# Nanobody mutants against an archaeal probable thymidylate kinase

Target, a probable thymidylate kinase from Archaea: MLIAVEGIDGSGKTTIVRFLVEELKKRGYDVVAFKEPTDSEYGKKIRQILKERKISPEEELKLFIKDREFNVRNNILPALKSGKVVIMDRYYYSTIAYQGALGLDIGKIKTLNEQFPKPDLVIILDVSPETALKRIKAKRKPDRFEDLEYLRKVRNIFLSLKNNIVVIDAERDIEEVKRDVLKVVLEHLEKSFKRSGGM

Starting nanobody, numbered sequentially: EVQLVESGGGLVQAGESLRLSCAASGSTVSDNLVGWYRQPPGKQREGVAAIGIFDLINYAESVKGRFAISKANAKNTVYLQMNSLRPEDTAVYYCKVMTPEGDYWGQGTQVTVSS

Computed backbone of the complex, before any changes:
Amino acid sequence: MLIAVEGIDGSGKTTIVRFLVEELKKRGYDVVAFKEPTDSEYGKKIRQILKERKISPEEELKLFIKDREFNVRNNILPALKSGKVVIMDRYYYSTIAYQGALGLDIGKIKTLNEQFPKPDLVIILDVSPETALKRIKAKRKPDRFEDLEYLRKVRNIFLSLKNNIVVIDAERDIEEVKRDVLKVVLEHLEKSFKRSGGM
Amino acid sequence: EVQLVESGGGLVQAGESLRLSCAASGSTVSDNLVGWYRQPPGKQREGVAAIGIFDLINYAESVKGRFAISKANAKNTVYLQMNSLRPEDTAVYYCKVMTPEGDYWGQGTQVTVSS
Repeated sequence: MLIAVEGIDGSGKTTIVRFLVEELKKRGYDVVAFKEPTDSEYGKKIRQILKERKISPEEELKLFIKDREFNVRNNILPALKSGKVVIMDRYYYSTIAYQGALGLDIGKIKTLNEQFPKPDLVIILDVSPETALKRIKAKRKPDRFEDLEYLRKVRNIFLSLKNNIVVIDAERDIEEVKRDVLKVVLEHLEKSFKRSGGM
Repeated sequence: EVQLVESGGGLVQAGESLRLSCAASGSTVSDNLVGWYRQPPGKQREGVAAIGIFDLINYAESVKGRFAISKANAKNTVYLQMNSLRPEDTAVYYCKVMTPEGDYWGQGTQVTVSS
């Protein structure tokens, strides 16, 4: 079972992923979470470049694809092969949304990512760009991707995505968001558990 | 420099099989997303099948169950096994290596399926 938690920066992804890991462990699931960008050489370059704003969108796409290759080879596939529930704090839906909002061909980005494991469930934590920036500024200085017009484009692309996607209103209180996300995840795990003969 | 050479095309009767090959040089099929595309007469080029670096495979709906993509990493070659061929499968078939920096195409091989 591969689950991706997606959304614009400030939507609460990290909080929800931590909550899901804790709750699924309590229920006896063997669960692991990974975050993209990773701590690979490519992930470190991505974080540096976001601060410096000095490369083309195509070069950024290459780094995200390479970081994902590392993550899939070293983390995601080994965990899936061992029967774990894998929760992603960002996955290739972030690349579609953020690099698509820079003007790259969304169809090409989708095709390039078909080489990676497809999630059984994608949760988009939806929040207005205004709310997202307020939450970010409360914690740190915004990076170059974190202005209202850009975040609005990114949000619109996230909301346009189809198939295996559940959109959760993350404007609400965090405890309501946690309950709804956990409900959706458990429903999907029960379906998968049933089909594999129930454990 | 990346070069792709397709072979195995030809004229066959409906219901017969063909196997296409794509020999790559200057790039490795094990390290790249590789696919087959086709251009039917008078139509736009369309995707047929693709295989990624983790052996994840995607097929066009029109060819599922009839076509099989595979690769031989030792030969740096990608194959398309085409079974139960139909007249609508008539096209020029192209091999493609897809990268973030750009795409590389072969010259194509003609497949003609007569009824």

All structures and binding effects here are computed predictions, not measurements.

## Mutant 1: G to F at position 52

The binder's G52, in CDR2, only grazes target Q115. The mutant ranks lower than the starting design, which remains the reference. No reliable pose emerges, perhaps because a ring needs room that glycine does not.

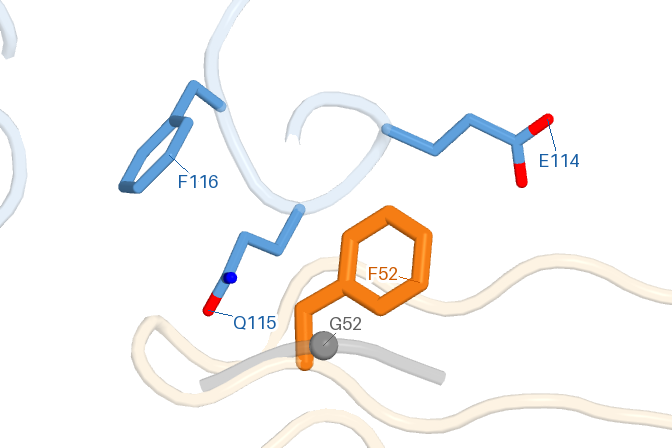
G to F at position 52 near target E114, Q115 and F116, with the old side chain gray, the new orange and the target blue. In every panel, a dashed line is a polar contact in that particular model; a bond that most other predictions lack is treated as absent in the text.

## Mutant 2: L to I at position 56

In CDR2, L56 lies against target Q115, F116 and P117. This change ranks higher and becomes the reference. I56 touches the same loop residues, so contacts alone do not explain the gain.

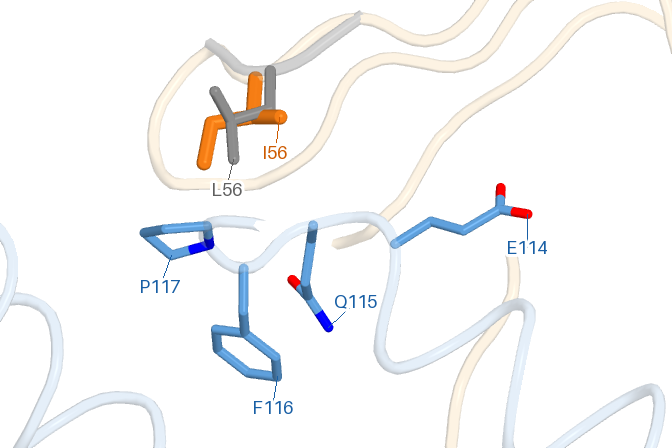
L to I at position 56, beside target Q115, F116 and P117.

## Mutant 3: F to M at position 54

The CDR2 residue F54 nestles among target E69, V72, R73, L77 and F116. With methionine, the design ranks far lower and has no dependable pose. A flexible chain probably cannot replace the flat ring on this largely nonpolar patch.

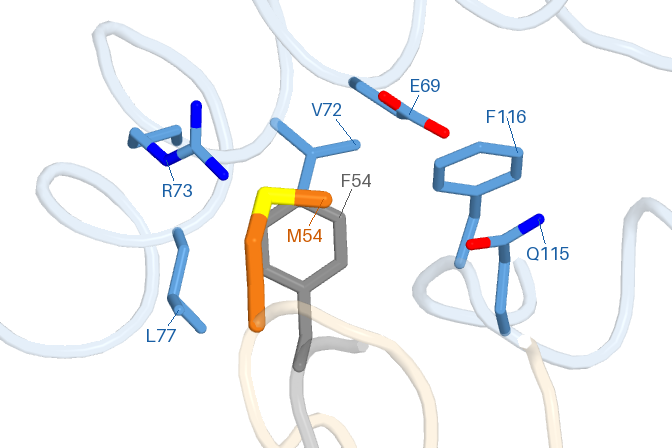
F to M at position 54, among target V72, R73, L77 and F116.

## Mutant 4: G to Q at position 52, I to L at 56, P to V at 100

G52 skims target Q115, and I56 covers Q115 through P117. P100, in CDR3, contacts target L61, K62, I65 and L112, and its backbone hydrogen-bonds to K108. The trio ranks far lower, and its placement is uncertain. Crowding at 52 and undoing I56 are plausible but unseparated causes.

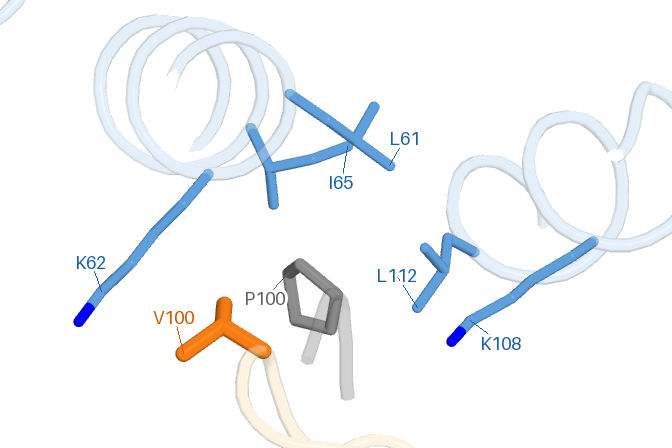
P to V at position 100, overlaid on the earlier pose near target L61, K62 and L112.

## Mutant 5: F to S at position 54, M to L at 98, D to G at 103

F54 occupies the target's V72 patch, while in CDR3, M98 touches target T111 and D103 forms a salt bridge with K108. The mutant ranks far lower, with no trustworthy pose. Removing either the ring or the charge could contribute.

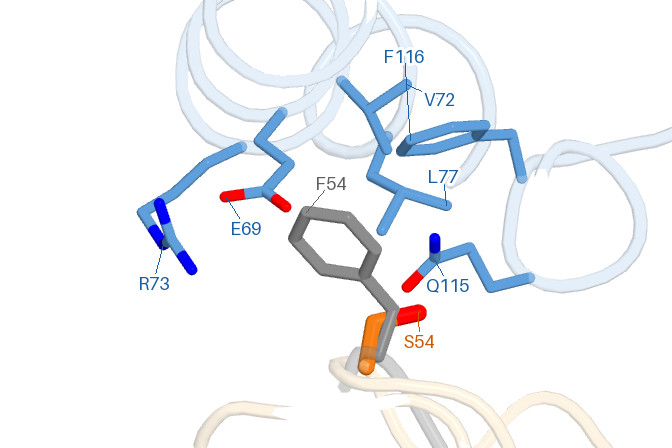
F to S at position 54, overlaid on the earlier pose near target V72, R73 and F116.

## Mutant 6: F to L at position 54, N to K at 58, M to I at 98

F54 rests on its patch and M98 on target T111, while N58, in CDR2, hydrogen-bonds to the target backbone at E114. Together the changes rank far lower. The binder cannot be placed reliably; losing the ring or the amide may be responsible.

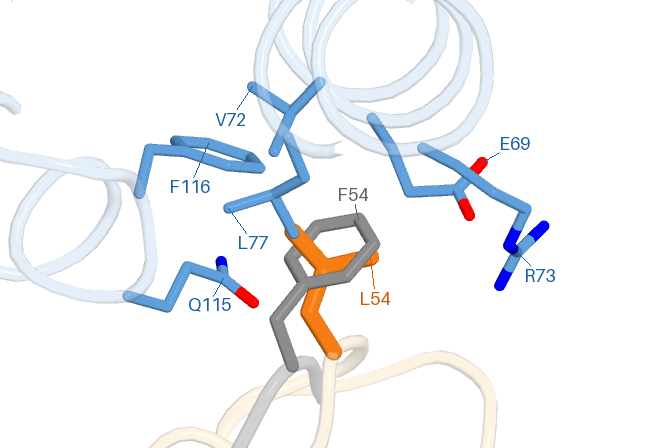
F to L at position 54, near target V72, R73 and F116.

## Mutant 7: L to Y at position 33

L33, in CDR1, sits against target T111, L112 and Q115. Tyrosine ranks far higher and joins I56 in the reference. Y33 touches T111, E114 and Q115 and hydrogen-bonds to E114. A broad ring with a polar tip likely suits this partly polar helix end.

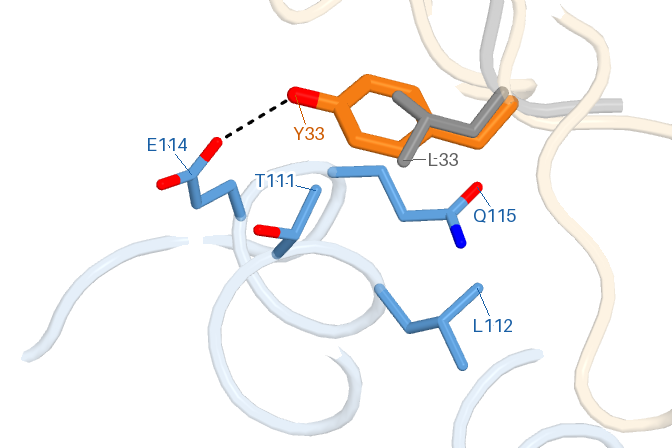
L to Y at position 33, beside target T111, L112, E114 and Q115.

## Mutant 8: Y to D at position 33, N to R at 58, E to P at 101

Y33 and N58 both hydrogen-bond to target E114, and E101, in CDR3, forms a salt bridge with target K62. This combination ranks far lower and yields no credible pose. It replaces three polar partners and may put an acid near E114, but their separate effects are unknown.

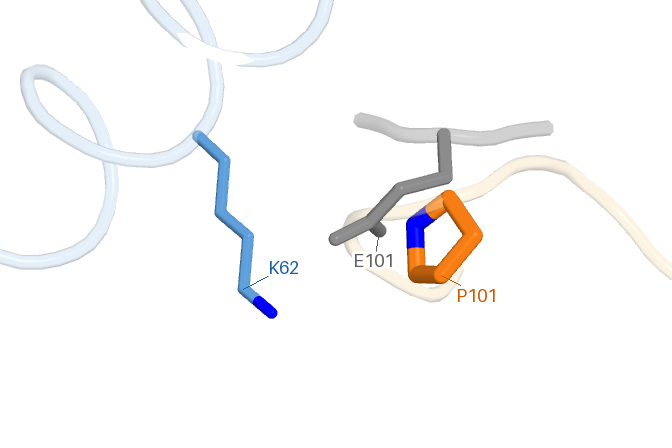
E to P at position 101, overlaid on the earlier pose near target K62.

## Mutant 9: I to H at position 53, N to K at 58, P to M at 100

I53, in CDR2, leans on target E69, N58 bonds to the E114 backbone, and P100 meets L61, K62, I65 and K108. The result ranks far lower, its pose unresolved. Every mutant with a long basic residue at 58 has fared poorly, though always alongside other changes.

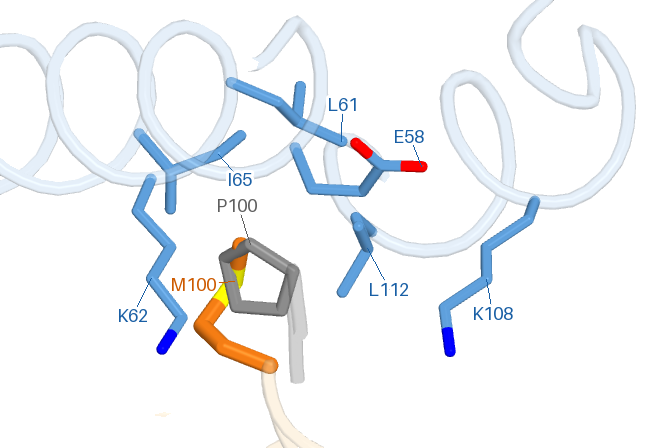
P to M at position 100, near target L61, K62, I65 and K108.

## Mutant 10: V to I at position 34, M to I at 98, P to V at 100

V34, in CDR1, has no lasting target contact, M98 brushes target T111 and L112, and P100 meets L61, K62, I65 and K108. The mutant ranks higher, and all three changes enter the reference.

I34 and I98 add no contacts. V100 keeps L61, K62 and the backbone bond to K108, trading I65 for E58 and L112. Binder Y33 gives up E114 and its packing on T111, hydrogen-bonding to the T111 backbone instead. Valine may fit better between the target helices, but no change is isolated.

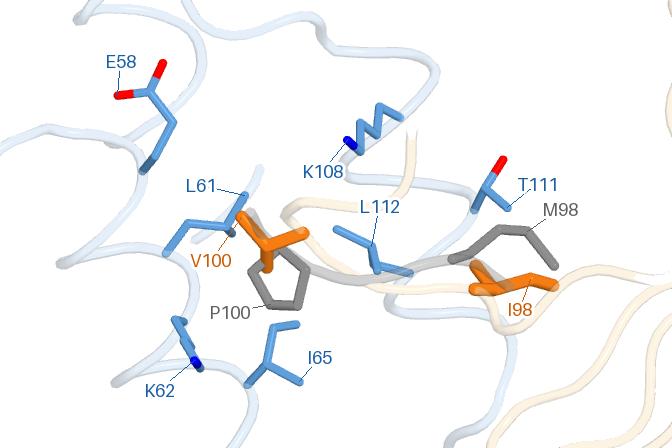
P to V at position 100 and M to I at 98, near target E58, L61, K62, T111 and L112.

## Mutant 11: I to L at position 56

I56 lies along target Q115, F116 and P117. Restoring leucine ranks lower, with the same partners. This agrees with mutant 2 and suggests that branching close to the backbone fits this loop better.

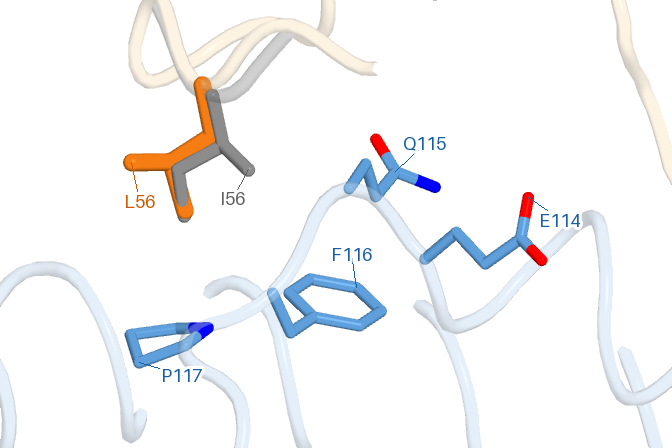
I to L at position 56, beside target Q115, F116 and P117.

## Mutant 12: Y to N at position 33

Y33 bonds to the target's T111 backbone and contacts L112 and Q115. Asparagine ranks far lower. N33 retains only Q115, probably lacking the reach and surface of tyrosine. Binder V100 also loses target E58 and K108, and new I98–T111 and D103–K108 contacts do not compensate.

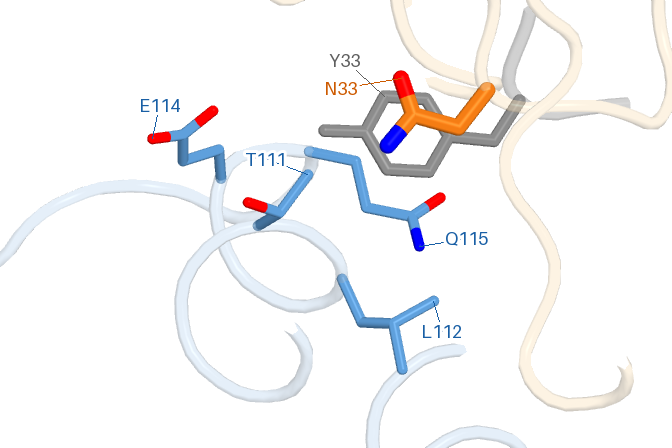
Y to N at position 33, near target T111, L112 and Q115.

## Mutant 13: Y to L at position 33, F to L at 54, G to E at 102

Y33 meets target T111, L112 and Q115, F54 fills its patch, and G102, in CDR3, grazes target K108. The design ranks far lower. L33 keeps only L112, L54 loses E69 and L77, and E102 forms no salt bridge. Losing both rings likely outweighs the contacts gained by binder I56, I98 and D103.

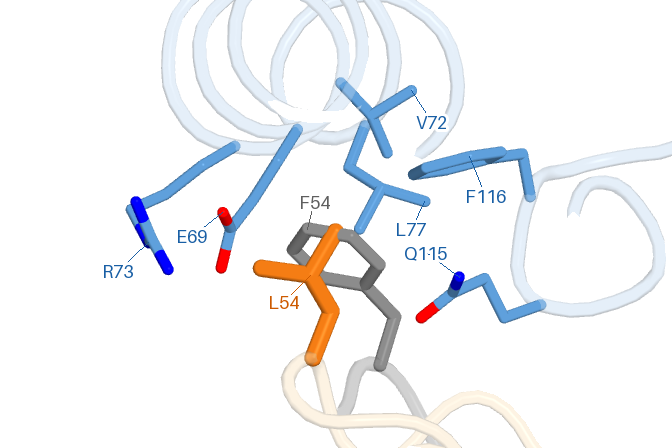
F to L at position 54, among target E69, V72, R73, L77 and F116.

## Mutant 14: F to W at position 54

F54 contacts target E69, V72, R73, L77 and F116. The tryptophan mutant ranks far lower. W54 keeps these partners, but binder I53 loses target E69 and V100 loses E58. The larger ring may nudge the nanobody out of position, so aromaticity alone seems insufficient.

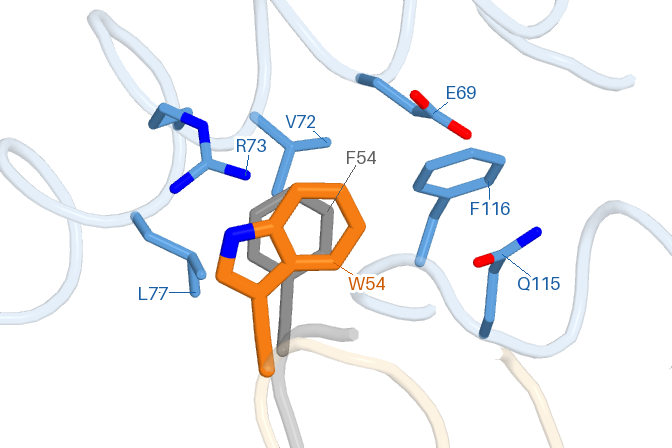
F to W at position 54, among target E69, V72, R73, L77 and F116.

## Mutant 15: G to L at position 52, F to N at 54, G to E at 102

G52 and G102 lightly touch target Q115 and K108, respectively, and F54 covers the V72 patch. These changes rank far lower, leaving no convincing pose. Added bulk at 52 and a polar residue on the nonpolar patch are both suspects.

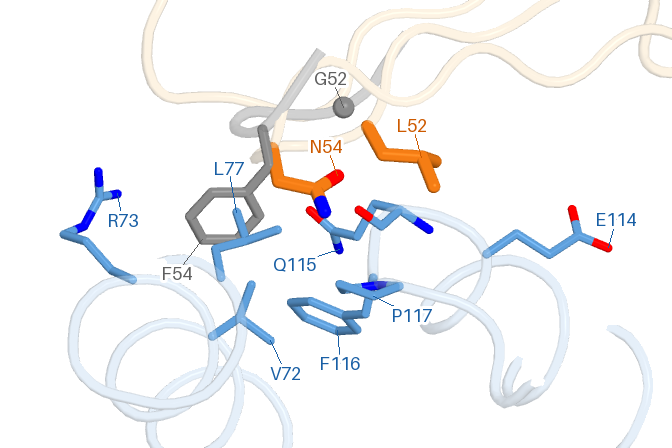
F to N at position 54 and G to L at 52, overlaid on the earlier pose near target V72, R73, Q115 and F116.

## The best design and what the target wants

Mutant 10 is best overall, carrying Y33, I34, I56, I98 and V100. It ranks far higher than the start, with a confidently predicted interface.

Final sequence: EVQLVESGGGLVQAGESLRLSCAASGSTVSDNYIGWYRQPPGKQREGVAAIGIFDIINYAESVKGRFAISKANAKNTVYLQMNSLRPEDTAVYYCKVITVEGDYWGQGTQVTVSS

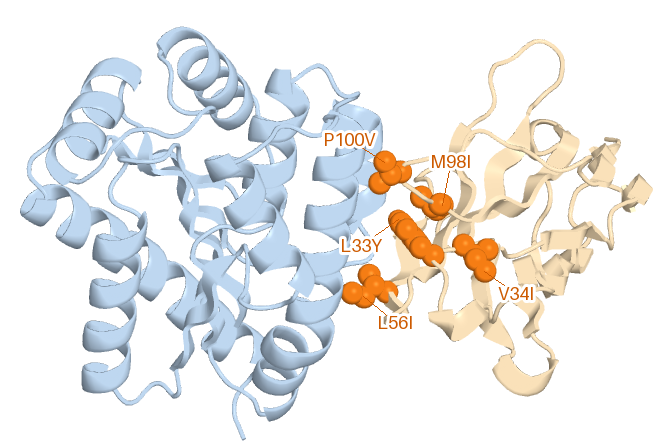
The final complex, with the target pale blue, the binder pale orange and side chains that differ from the start as orange spheres.

The predictions favor two aromatic anchors on the binder: phenylalanine at 54, against target V72, R73, L77 and F116, and tyrosine at 33, offering both a ring and a hydrogen bond around target T111 to Q115. At 56, they prefer isoleucine to leucine against the target's Q115–P117 loop.

A compact nonpolar residue at 100 appears to suit target L61, K62 and L112, though valine ranks higher only together with I34 and I98. Binder I53 against E69, N58 bonding to the E114 backbone and E101 pairing with K62 complete the modelled interface, but none is tested alone.

The predictions argue against replacing F54, even with a larger ring, shrinking Y33, or adding bulk at G52. More tentatively, they disfavor long basic side chains at 58.